The site on gamma-glutamyl-hercynylcysteine sulfoxide hydrolase from Nocardiaceae posed a mixed chemical problem. An exposed strand offered backbone hydrogen bonds, but its hydrophobic side chains lay among acidic ones, beside a loop containing proline and arginine. A nanobody had to accommodate all of these at once. Every structure and binding effect described here was inferred by computation, and none was observed experimentally.

Target sequence: MCRHLGYLGPARGVADVLTAGANSLRVQSWAPKDMRGGGTINADGFGAAWWGPRGVGSYRNAMPIWSDPAIDNTLADVESTAVVAAVRSATVGMPIERTACAPFTDEQWAFSHNGVVFGFPDVLVELASDIPTRDLLTLPAPTDSAVLWVVLKRLFQDHEPEKALRQLASRVLAASPNPRLNLLLGDGRNLYATTVYHSLAVLDTGDSVTIASEPLDDDPRWNPIGDHKFVCANPGSVDITDLD

Starting nanobody: QVQLQESGGGLVQAGGSLRLSCAASGHTFSIRNIGWFRQAPGKEREFVGAIRWNANIRSYADSVKDRFTISRDNAKNTVYLEMNNLKPEDTAVYYCAAAVYSAGIPYESSDYNYWGQGTQVTVSS

The predicted pose of the binder on its target:
Amino acid sequence: MCRHLGYLGPARGVADVLTAGANSLRVQSWAPKDMRGGGTINADGFGAAWWGPRGVGSYRNAMPIWSDPAIDNTLADVESTAVVAAVRSATVGMPIERTACAPFTDEQWAFSHNGVVFGFPDVLVELASDIPTRDLLTLPAPTDSAVLWVVLKRLFQDHEPEKALRQLASRVLAASPNPRLNLLLGDGRNLYATTVYHSLAVLDTGDSVTIASEPLDDDPRWNPIGDHKFVCANPGSVDITDLD
Amino acid sequence: QVQLQESGGGLVQAGGSLRLSCAASGHTFSIRNIGWFRQAPGKEREFVGAIRWNANIRSYADSVKDRFTISRDNAKNTVYLEMNNLKPEDTAVYYCAAAVYSAGIPYESSDYNYWGQGTQVTVSS
């Protein structure tokens, strides 16, 4: 079980987004409150992505978020209006390395998958059939989450972000037995998320929105999100619908 | 202790638009969520959408997504349901309801504590 968060709002330090609150993403990585599916510690890496004047910035490391001094040093000086971040607990048999850590990024997007595609790789073969051989040979990591990312980028060629993410989730649900598909996608202006199995909550303050695997604090405005939901969010506007 | 009054129903042609209002009075500070439900003759009451009372978090049923919009005017203690591109299958009595205990948006009618009397919406073909 991984954990992720997305933030849109007034400029904040990236380190502040990762560490603020009594139940921050950093605290959740070693002391989570929601332990469904048996995982308790996210020791297999972390990452953050942000949007700035030069495009998408990112930092990822295979070490636990609580042990990386970059959090209190380098990332403390990086500010952004938009952050997507994740902490990782690798599925058995998956690599523990920097390039397997979410969020996966390109020049526009940041993507995180919290969950498992049971039956990987076999169940994803047909879904991945349209991916060019070069893109398969250059996957960020040999993981279910990395395959989902590359498939999603193909879907962007023909679909708006919401439809692309919905179609990705629908096809995986049809192919894998009882998959776990909490997906989080950001472009610096909007956040999109799905829930399949794992927890998610959203906080809207009017000028900011935060989506997180667990509430970051005891603010009564945190809205838990049910299972099999789709979330589209930007500051002052959060829409929740059925995933299908 | 919460009273709700719907208004704005009526007859409209298919493809048309209509705006419903839900005015809340009484102990409005206890409200956590306002939901819209509808009931067609011979059918169960179904969820249409909901909004948090003190946040801009909304949820919509799939059948109305992209056509209906929920908004709130806190100064008037009023929630609106804007219905666009109406279809004959949207014909129903529309109810607003208030939930006072839920941490998030509830989807079941049994989660809502106070109900309005309903307003008829009829969409002709």
């Amino acid at each position: 079980m991984c954990r992720h968060l997305g933030y849109l709002g007034p400029a904040r330090g990236v380190a502040d987004v990762l560490t603020a609150g009594a139940n921050s993403l950093r605290v959740q990585s070693w002391a989570p409150k929601d332990m469904r599916g048996g995982g308790t510690i996210n020791a297999d890496g972390f990452g953050a992505a942000w949007w700035g004047p030069r495009g998408v910035g990112s930092y990822r490391n295979a070490m636990p978020i609580w042990s990386d001094p970059a959090i209190d040093n380098t990332l403390a000086d990086v500010e952004s209006t938009a952050v997507v971040a994740a902490v990782r607990s690798a599925t058995v048999g998956m690599p523990i390395e920097r390039t397997a850590c979410a969020p996966f990024t390109d020049e526009q997007w940041a993507f995180s998958h919290n969950g498992v595609v049971f039956g990987f790789p076999d169940v994803l073969v047909e879904l991945a059939s349209d991916i060019p051989t070069r893109d398969l040979l250059t996957l960020p990591a040999p993981t279910d989450s990395a395959v989902l990312w590359v498939v999603l980028k193909r879907l962007f060629q023909d679909h708006e972000p919401e439809k692309a993410l919905r179609q990705l989730a629908s096809r995986v649900l049809a192919a894998s037995p009882n998959p776990r598909l909490n997906l989080l996608l950001g472009d610096g202006r909007n956040l999109y998320a799905t829930t399949v199995y794992h927890s998610l909550a959203v906080l809207d303050t009017g000028d900011s929105v935060t989506i997180a695997s667990e509430p970051l604090d005891d603010d009564p405005r945190w809205n838990p999100i049910g299972d099999h939901k789709f979330v589209c969010a930007n500051p002052g506007s959060v829409d929740i619908t059925d995933l299908d | 202790q919460v009273q709700l009054q719907e208004s704005g129903g009526g007859l409209v042609q298919a493809g048309g638009s209509l705006r419903l209002s839900c005015a809340a009075s009484g102990h409005t500070f206890s409200i956590r969520n306002i939901g819209w439900f509808r009931q067609a003759p011979g059918k169960e009451r179904e969820f249409v959408g909901a909004i948090r009372w003190n946040a801009n978090i909304r949820s919509y049923a799939d059948s109305v997504k992209d056509r209906f919009t929920i908004s709130r005017d806190n100064a008037k203690n009023t929630v609106y349901l804007e219905m666009n591109n109406l279809k004959p299958e949207d014909t129903a009595v529309y109810y607003c309801a208030a939930a006072v205990y839920s941490a998030g948006i509830p989807y079941e009618s049994s989660d809502y504590n106070y109900w309005g009397q309903g307003t008829q919406v009829t969409v002709s073909s």

Residues were numbered sequentially along each chain, without an antibody numbering scheme. In the starting model, binder residues 56 to 60, in CDR2 and the adjoining framework, ran along the target strand containing Val238 and Ile240. Binder Arg52 and CDR3 met the target loop at Asn223 and Pro224. Each candidate was built from and compared with the best design so far, the incumbent.

## Candidate 1: Ala55Asn + Gly104Leu

With Ala55Asn + Gly104Leu, the design ranked far worse. Binder Ala55 in CDR2 had grazed target Asp204, and Gly104 in CDR3 had lain at the edge of target Asn223 and Pro224. The candidate could not be placed reliably on the target. Added bulk or the loss of glycine's flexibility may have been responsible, but neither mutation could be blamed individually.

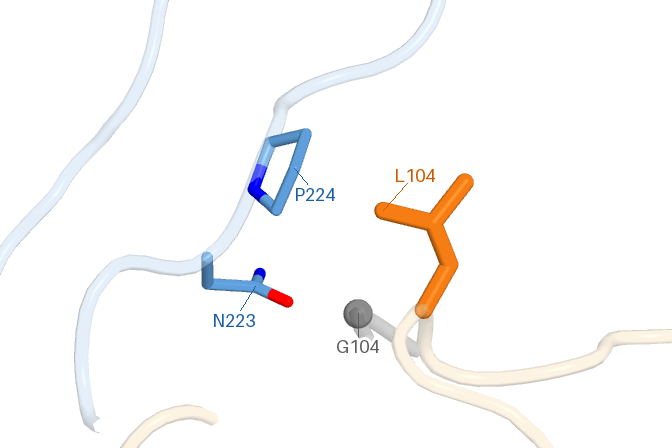
Gly104Leu is shown near target Asn223 and Pro224, with the old side chain in gray, the new one in orange and target residues in blue. Only one of the repeated predictions is pictured each time, with dashes for its possible hydrogen bonds; the discussion ignores those that don't recur across predictions.

## Candidate 2: Asn54Asp

Asn54Asp raised the predicted affinity. In CDR2, Asn54 had lacked a steady target contact, whereas Asp54 lightly touched target Arg221. A negative charge near that arginine plausibly helped, although no salt bridge appeared. Binder Asn56 lost its backbone hydrogen bond to target Asp204 and its packing on Gly236, and binder Ile57 lost contact with target Ile240. This candidate became the incumbent despite those losses.

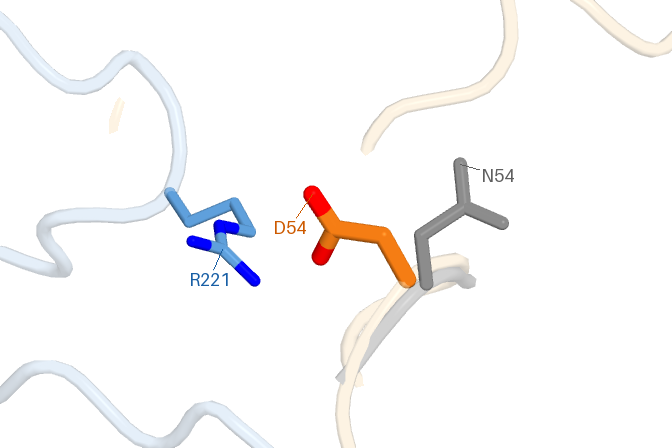
Asn54Asp is shown with target Arg221.

## Candidate 3: Tyr107Leu

Tyr107Leu weakened the modelled interaction. The CDR3 tyrosine had rested against target Lys229, which leucine scarcely reached, and binder Ser59 stopped packing on target Ile240. A broad aromatic ring probably covered the long lysine side chain better than a shorter, branched group could. Tyr107 was retained.

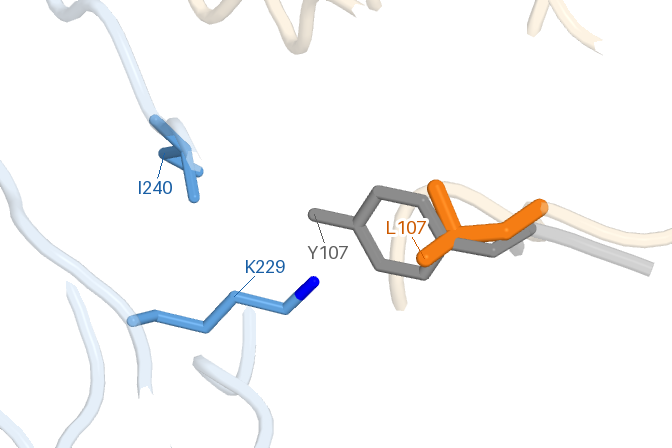
Tyr107Leu is shown with target Lys229 and Ile240.

## Candidate 4: Ala103Pro

Ala103Pro left the predicted affinity essentially unchanged. Both residues packed against target Pro224, suggesting that this CDR3 position tolerated a rigid ring without profiting from it. The incumbent stayed in place.

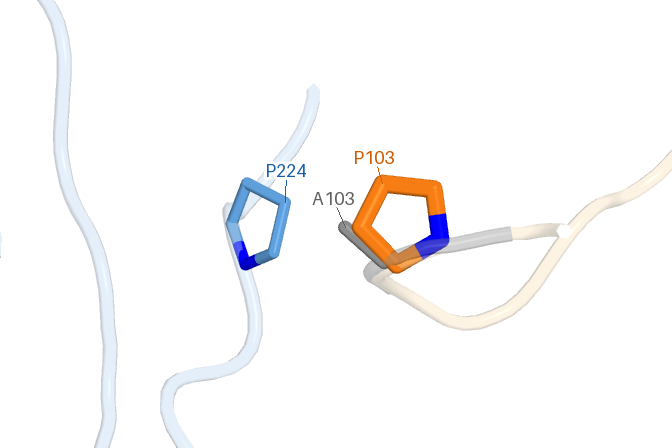
Ala103Pro is shown beside target Pro224.

## Candidate 5: Ala55Ser

Ala55Ser was computed to be favorable. Serine settled against target Asp204, where alanine had made only marginal contact. Binder Asn56 recovered its backbone hydrogen bond to Asp204 and its packing on target Gly236, while binder Ile57 again met target Ile240. A small hydroxyl-bearing side chain likely suited the carboxylate's surroundings and helped seat CDR2. The mutation was carried forward alongside Asp54.

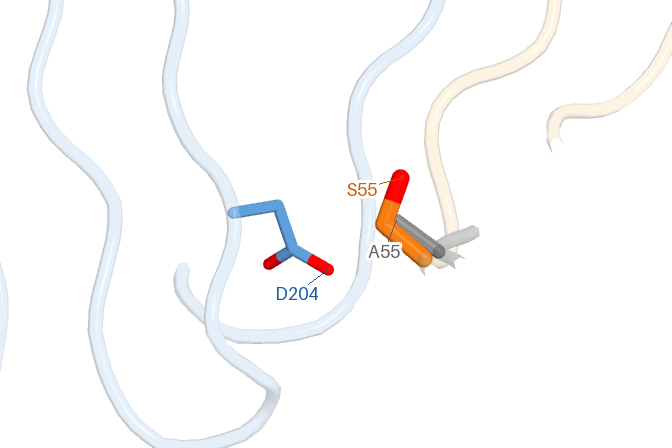
Ala55Ser is shown beside target Asp204.

## Candidate 6: Ile57Tyr

The Ile57Tyr candidate was expected to be a much weaker binder. Ile57 in CDR2 had nestled among target Val202, Asp204, Asn223, Val238 and Ile240, and with tyrosine there no dependable binding arrangement emerged. The larger ring probably could not fit this partly hydrophobic recess without disturbing the neighboring backbone pairing.

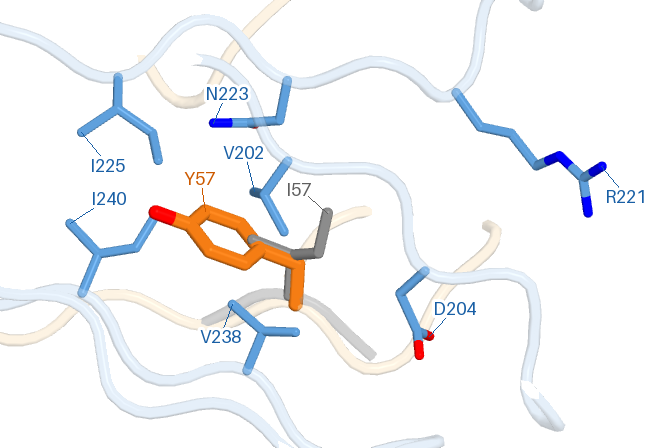
Ile57Tyr is overlaid on the earlier design's pose, among target residues including Val202, Asp204, Asn223, Val238 and Ile240.

## Candidate 7: Arg52Tyr

Predicted affinity fell sharply with Arg52Tyr. The CDR2 arginine had hydrogen-bonded to target Asn223 and to the backbone of Pro220. Tyrosine packed and hydrogen-bonded at Asn223 but lost the Pro220 bond, and binder Asp62 came against target Asp242. The ring may have lacked arginine's reach and flexibility, and the approach of two acidic residues may have added a penalty.

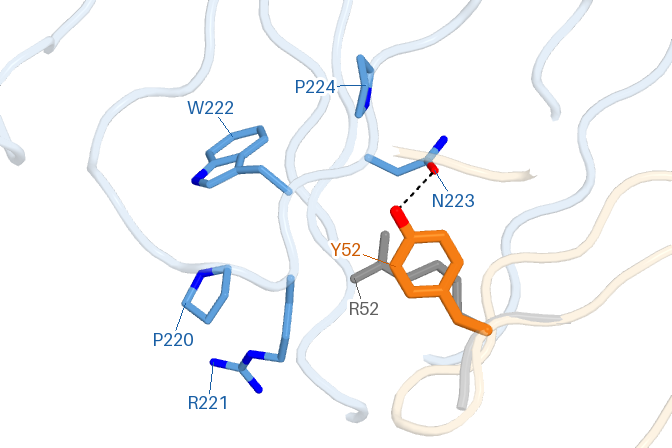
Arg52Tyr is shown beside the target loop from Pro220 to Pro224.

## Candidate 8: Arg52Leu

Arg52Leu also ranked worse, though by a smaller margin. Leucine packed on target Asn223 but could form neither of arginine's hydrogen bonds, and binder Ser55 lost its packing on target Asp204. Together, the two substitutions suggested that this position favored a long, positively charged hydrogen-bond donor. Arg52 was kept.

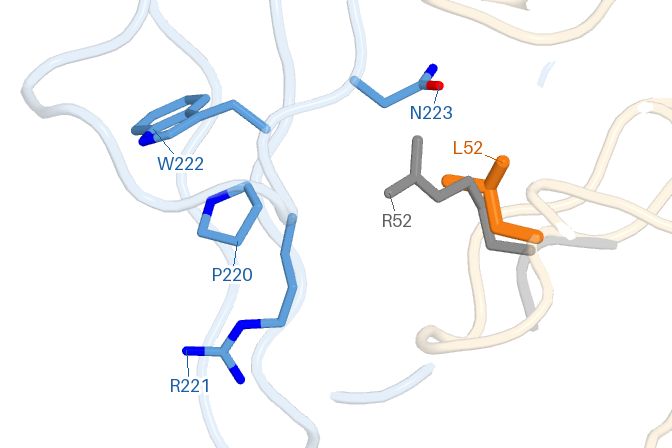
Arg52Leu is shown with target Pro220, Arg221, Trp222 and Asn223.

## Candidate 9: Asp54Gly + Asn113Asp

Asp54Gly + Asn113Asp was computed to be strongly unfavorable. Glycine gave up the light contact with target Arg221, while CDR3 position 113 had no steady target contact with either side chain. Packing also disappeared between binder Ser55 and target Asp204, and between binder Ile57 and target Ile240. These losses suggested a loosened CDR2, but the share owed to each mutation was unresolved.

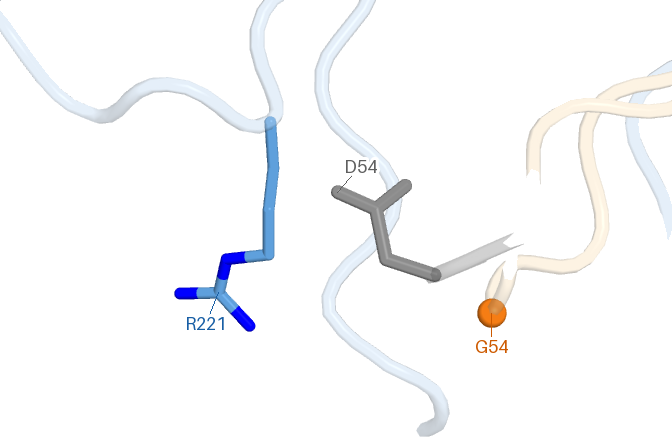
Asp54Gly is shown with target Arg221.

## Candidate 10: Asp54Lys

The modelled interaction became weaker with Asp54Lys. Lysine made no steady target contact and replaced a negative charge with a positive one near target Arg221. Binder Ser55 and Asn56 gained hydrogen bonds to target Asp204, and binder Arg52 packed on target Asn223. However, Ser55 lost its packing on Asp204, Asn56 its bond to the target Gly236 backbone, and Ile57 its contact with target Ile240. The new bonds apparently did not offset these losses and the charge reversal.

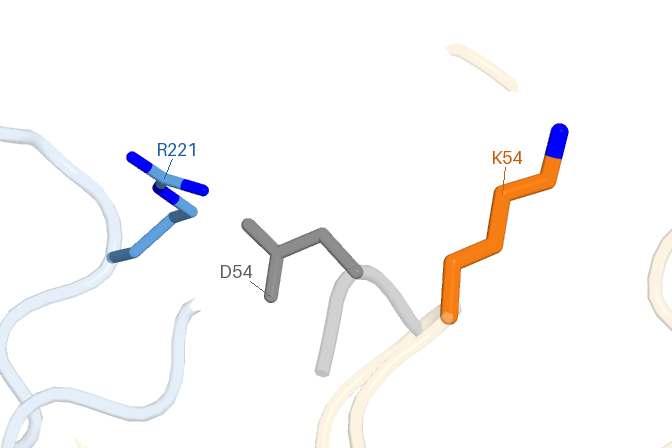
Asp54Lys is shown with target Arg221.

## Candidate 11: Ala103Glu + Pro106Thr

Ala103Glu + Pro106Thr gave a design expected to be a stronger binder. In the incumbent, Ala103 had only brushed target Pro220, Trp222 and Pro224, whereas Glu103 packed on Pro224. Position 106 made no steady target contact before or after, and binder Arg52 lost its hydrogen bond to target Asn223. Glutamate's longer side chain or a change in CDR3 flexibility could have helped, but neither mutation was tested alone. Both entered the new incumbent.

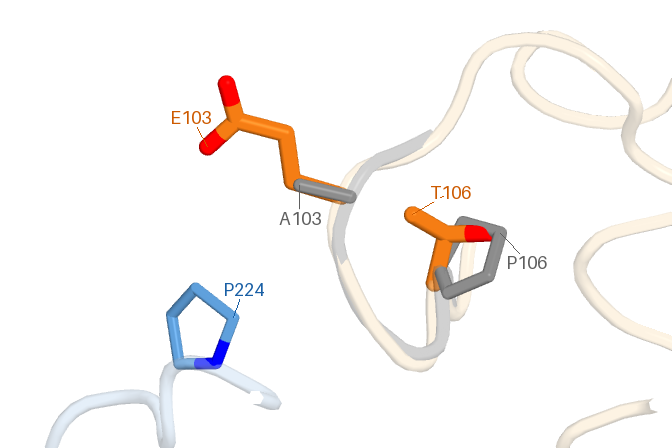
Ala103Glu and Pro106Thr are shown with target Pro224.

## Candidate 12: Arg52Phe + Ile57Met

Arg52Phe + Ile57Met ranked far below the incumbent. Arg52 had by then only skimmed target Pro220 and Asn223, while Ile57 still filled its recess beside target Val202, Val238 and Ile240. The double mutant yielded no trustworthy complex. Losing either arginine's polar tip or isoleucine's branched shape was a plausible cause, consistent with the earlier substitutions at both positions.

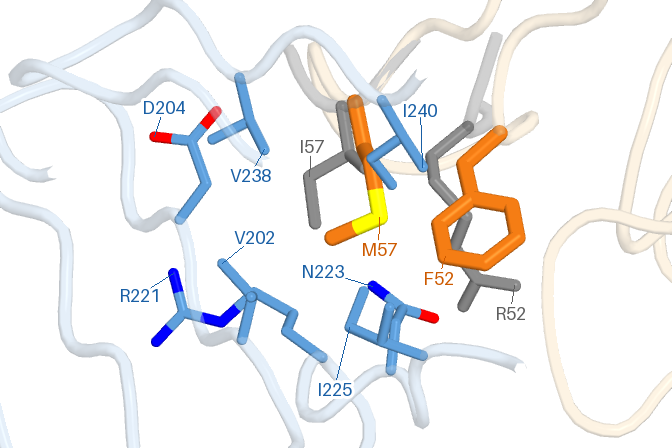
Ile57Met and Arg52Phe are shown with target residues including Val202, Arg221, Asn223, Val238 and Ile240.

## Candidate 13: Arg58Tyr

Arg58Tyr lowered the predicted affinity greatly. This CDR2 position kept its backbone hydrogen bonds to target Val238 and Ile240. Binder Ile57 lost contact with target Val202, and binder Lys65 gained a salt bridge to target Glu162. These changes did not readily explain so large a drop. Arginine's charge may have mattered near target Asp239, although their salt bridge in the starting model was absent from the incumbent.

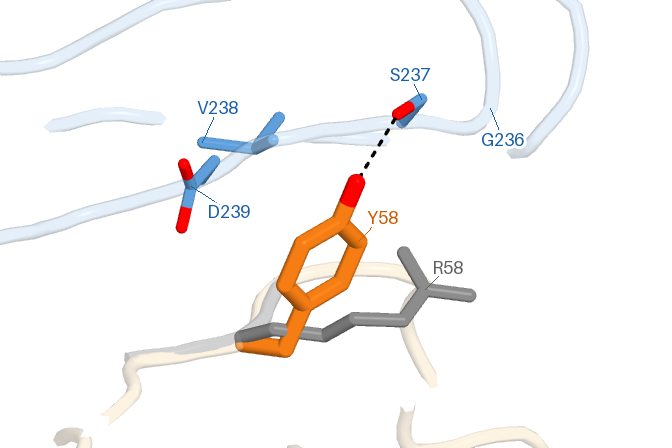
Arg58Tyr is shown alongside target Gly236, Ser237, Val238 and Asp239.

## Candidate 14: Asp54Gly

On its own, Asp54Gly was computed to be unfavorable. Asp54 had packed against target Arg221 in this incumbent, and glycine removed that contact. Binder Ser55 also came away from target Asp204, as did binder Ile57 from target Val202 and Ile240. With asparagine, lysine and glycine all ranking below aspartate, the acidic side chain appeared to be the useful feature.

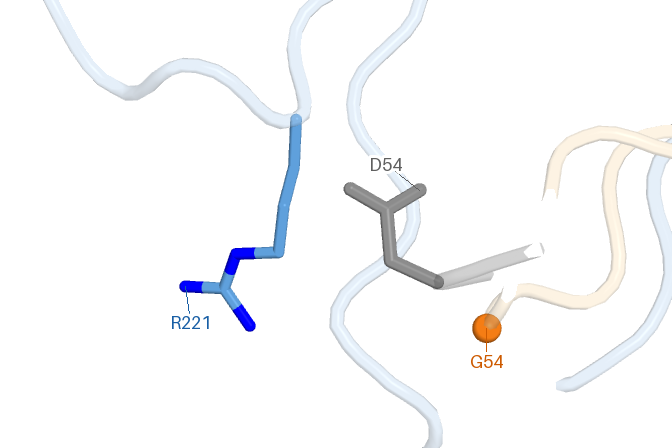
Asp54Gly is shown near target Arg221.

## Candidate 15: Tyr107Leu

Repeated on the current incumbent, Tyr107Leu again lowered the predicted affinity. Packing on target Lys229 dwindled to a slight touch. Binder Arg52 gained packing on target Arg221 and a hydrogen bond to Asn223, but these apparently did not compensate for the missing ring.

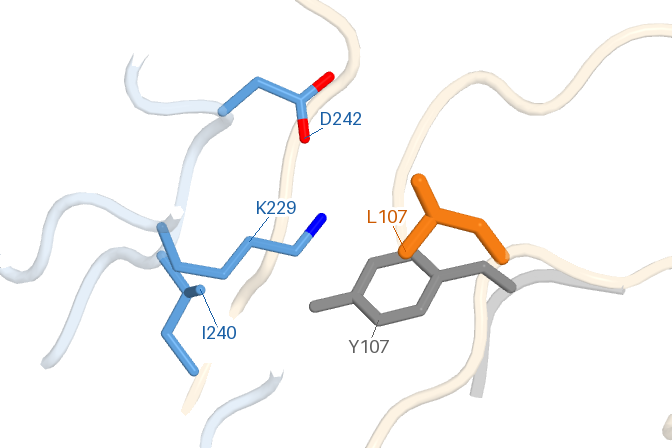
Tyr107Leu is shown with target Lys229, Ile240 and Asp242.

## Final design and requirements of the site

Candidate 11 was the best design overall, carrying Asn54Asp + Ala55Ser + Ala103Glu + Pro106Thr. It ranked far better than the starting nanobody, and its interface was predicted with confidence.

Final nanobody: QVQLQESGGGLVQAGGSLRLSCAASGHTFSIRNIGWFRQAPGKEREFVGAIRWDSNIRSYADSVKDRFTISRDNAKNTVYLEMNNLKPEDTAVYYCAAAVYSEGITYESSDYNYWGQGTQVTVSS

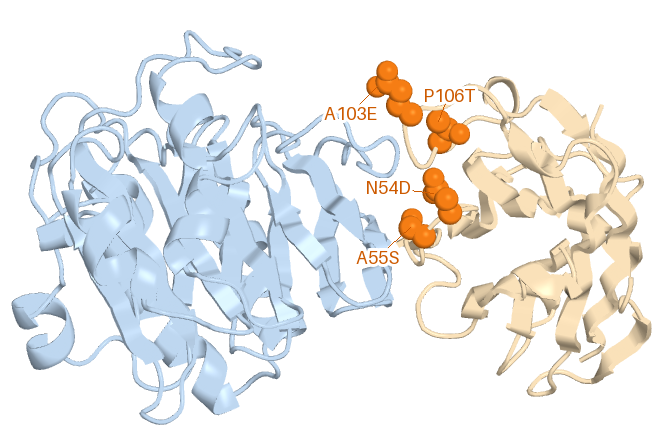
The final complex is shown with the target in pale blue, the binder in pale orange and the side chains that differ from the start as orange spheres.

The modelled interface rested on backbone pairing of binder Asn56, Arg58 and Tyr60 with target Val238 and Ile240. Along the target loop, binder Arg32 in CDR1 hydrogen-bonded to the Pro220 backbone, and the backbone of binder Ile105 bonded to Asn223. Binder Asp62 and Lys65 remained near like charges on target Asp242 and Arg166, and neither was varied.

Around this core, the predictions favored branched, hydrophobic Ile57 in the recess by target Val202, Val238 and Ile240, acidic Asp54 beside target Arg221, small polar Ser55 against target Asp204, and aromatic Tyr107 over target Lys229. They also favored keeping arginine at binder positions 52 and 58, with Glu103 and Thr106 supported only as a pair. They disfavored tyrosine at binder positions 52, 57 and 58, leucine at 52 and 107, glycine or a positive charge at 54, and the combination of larger side chains at 55 and 104.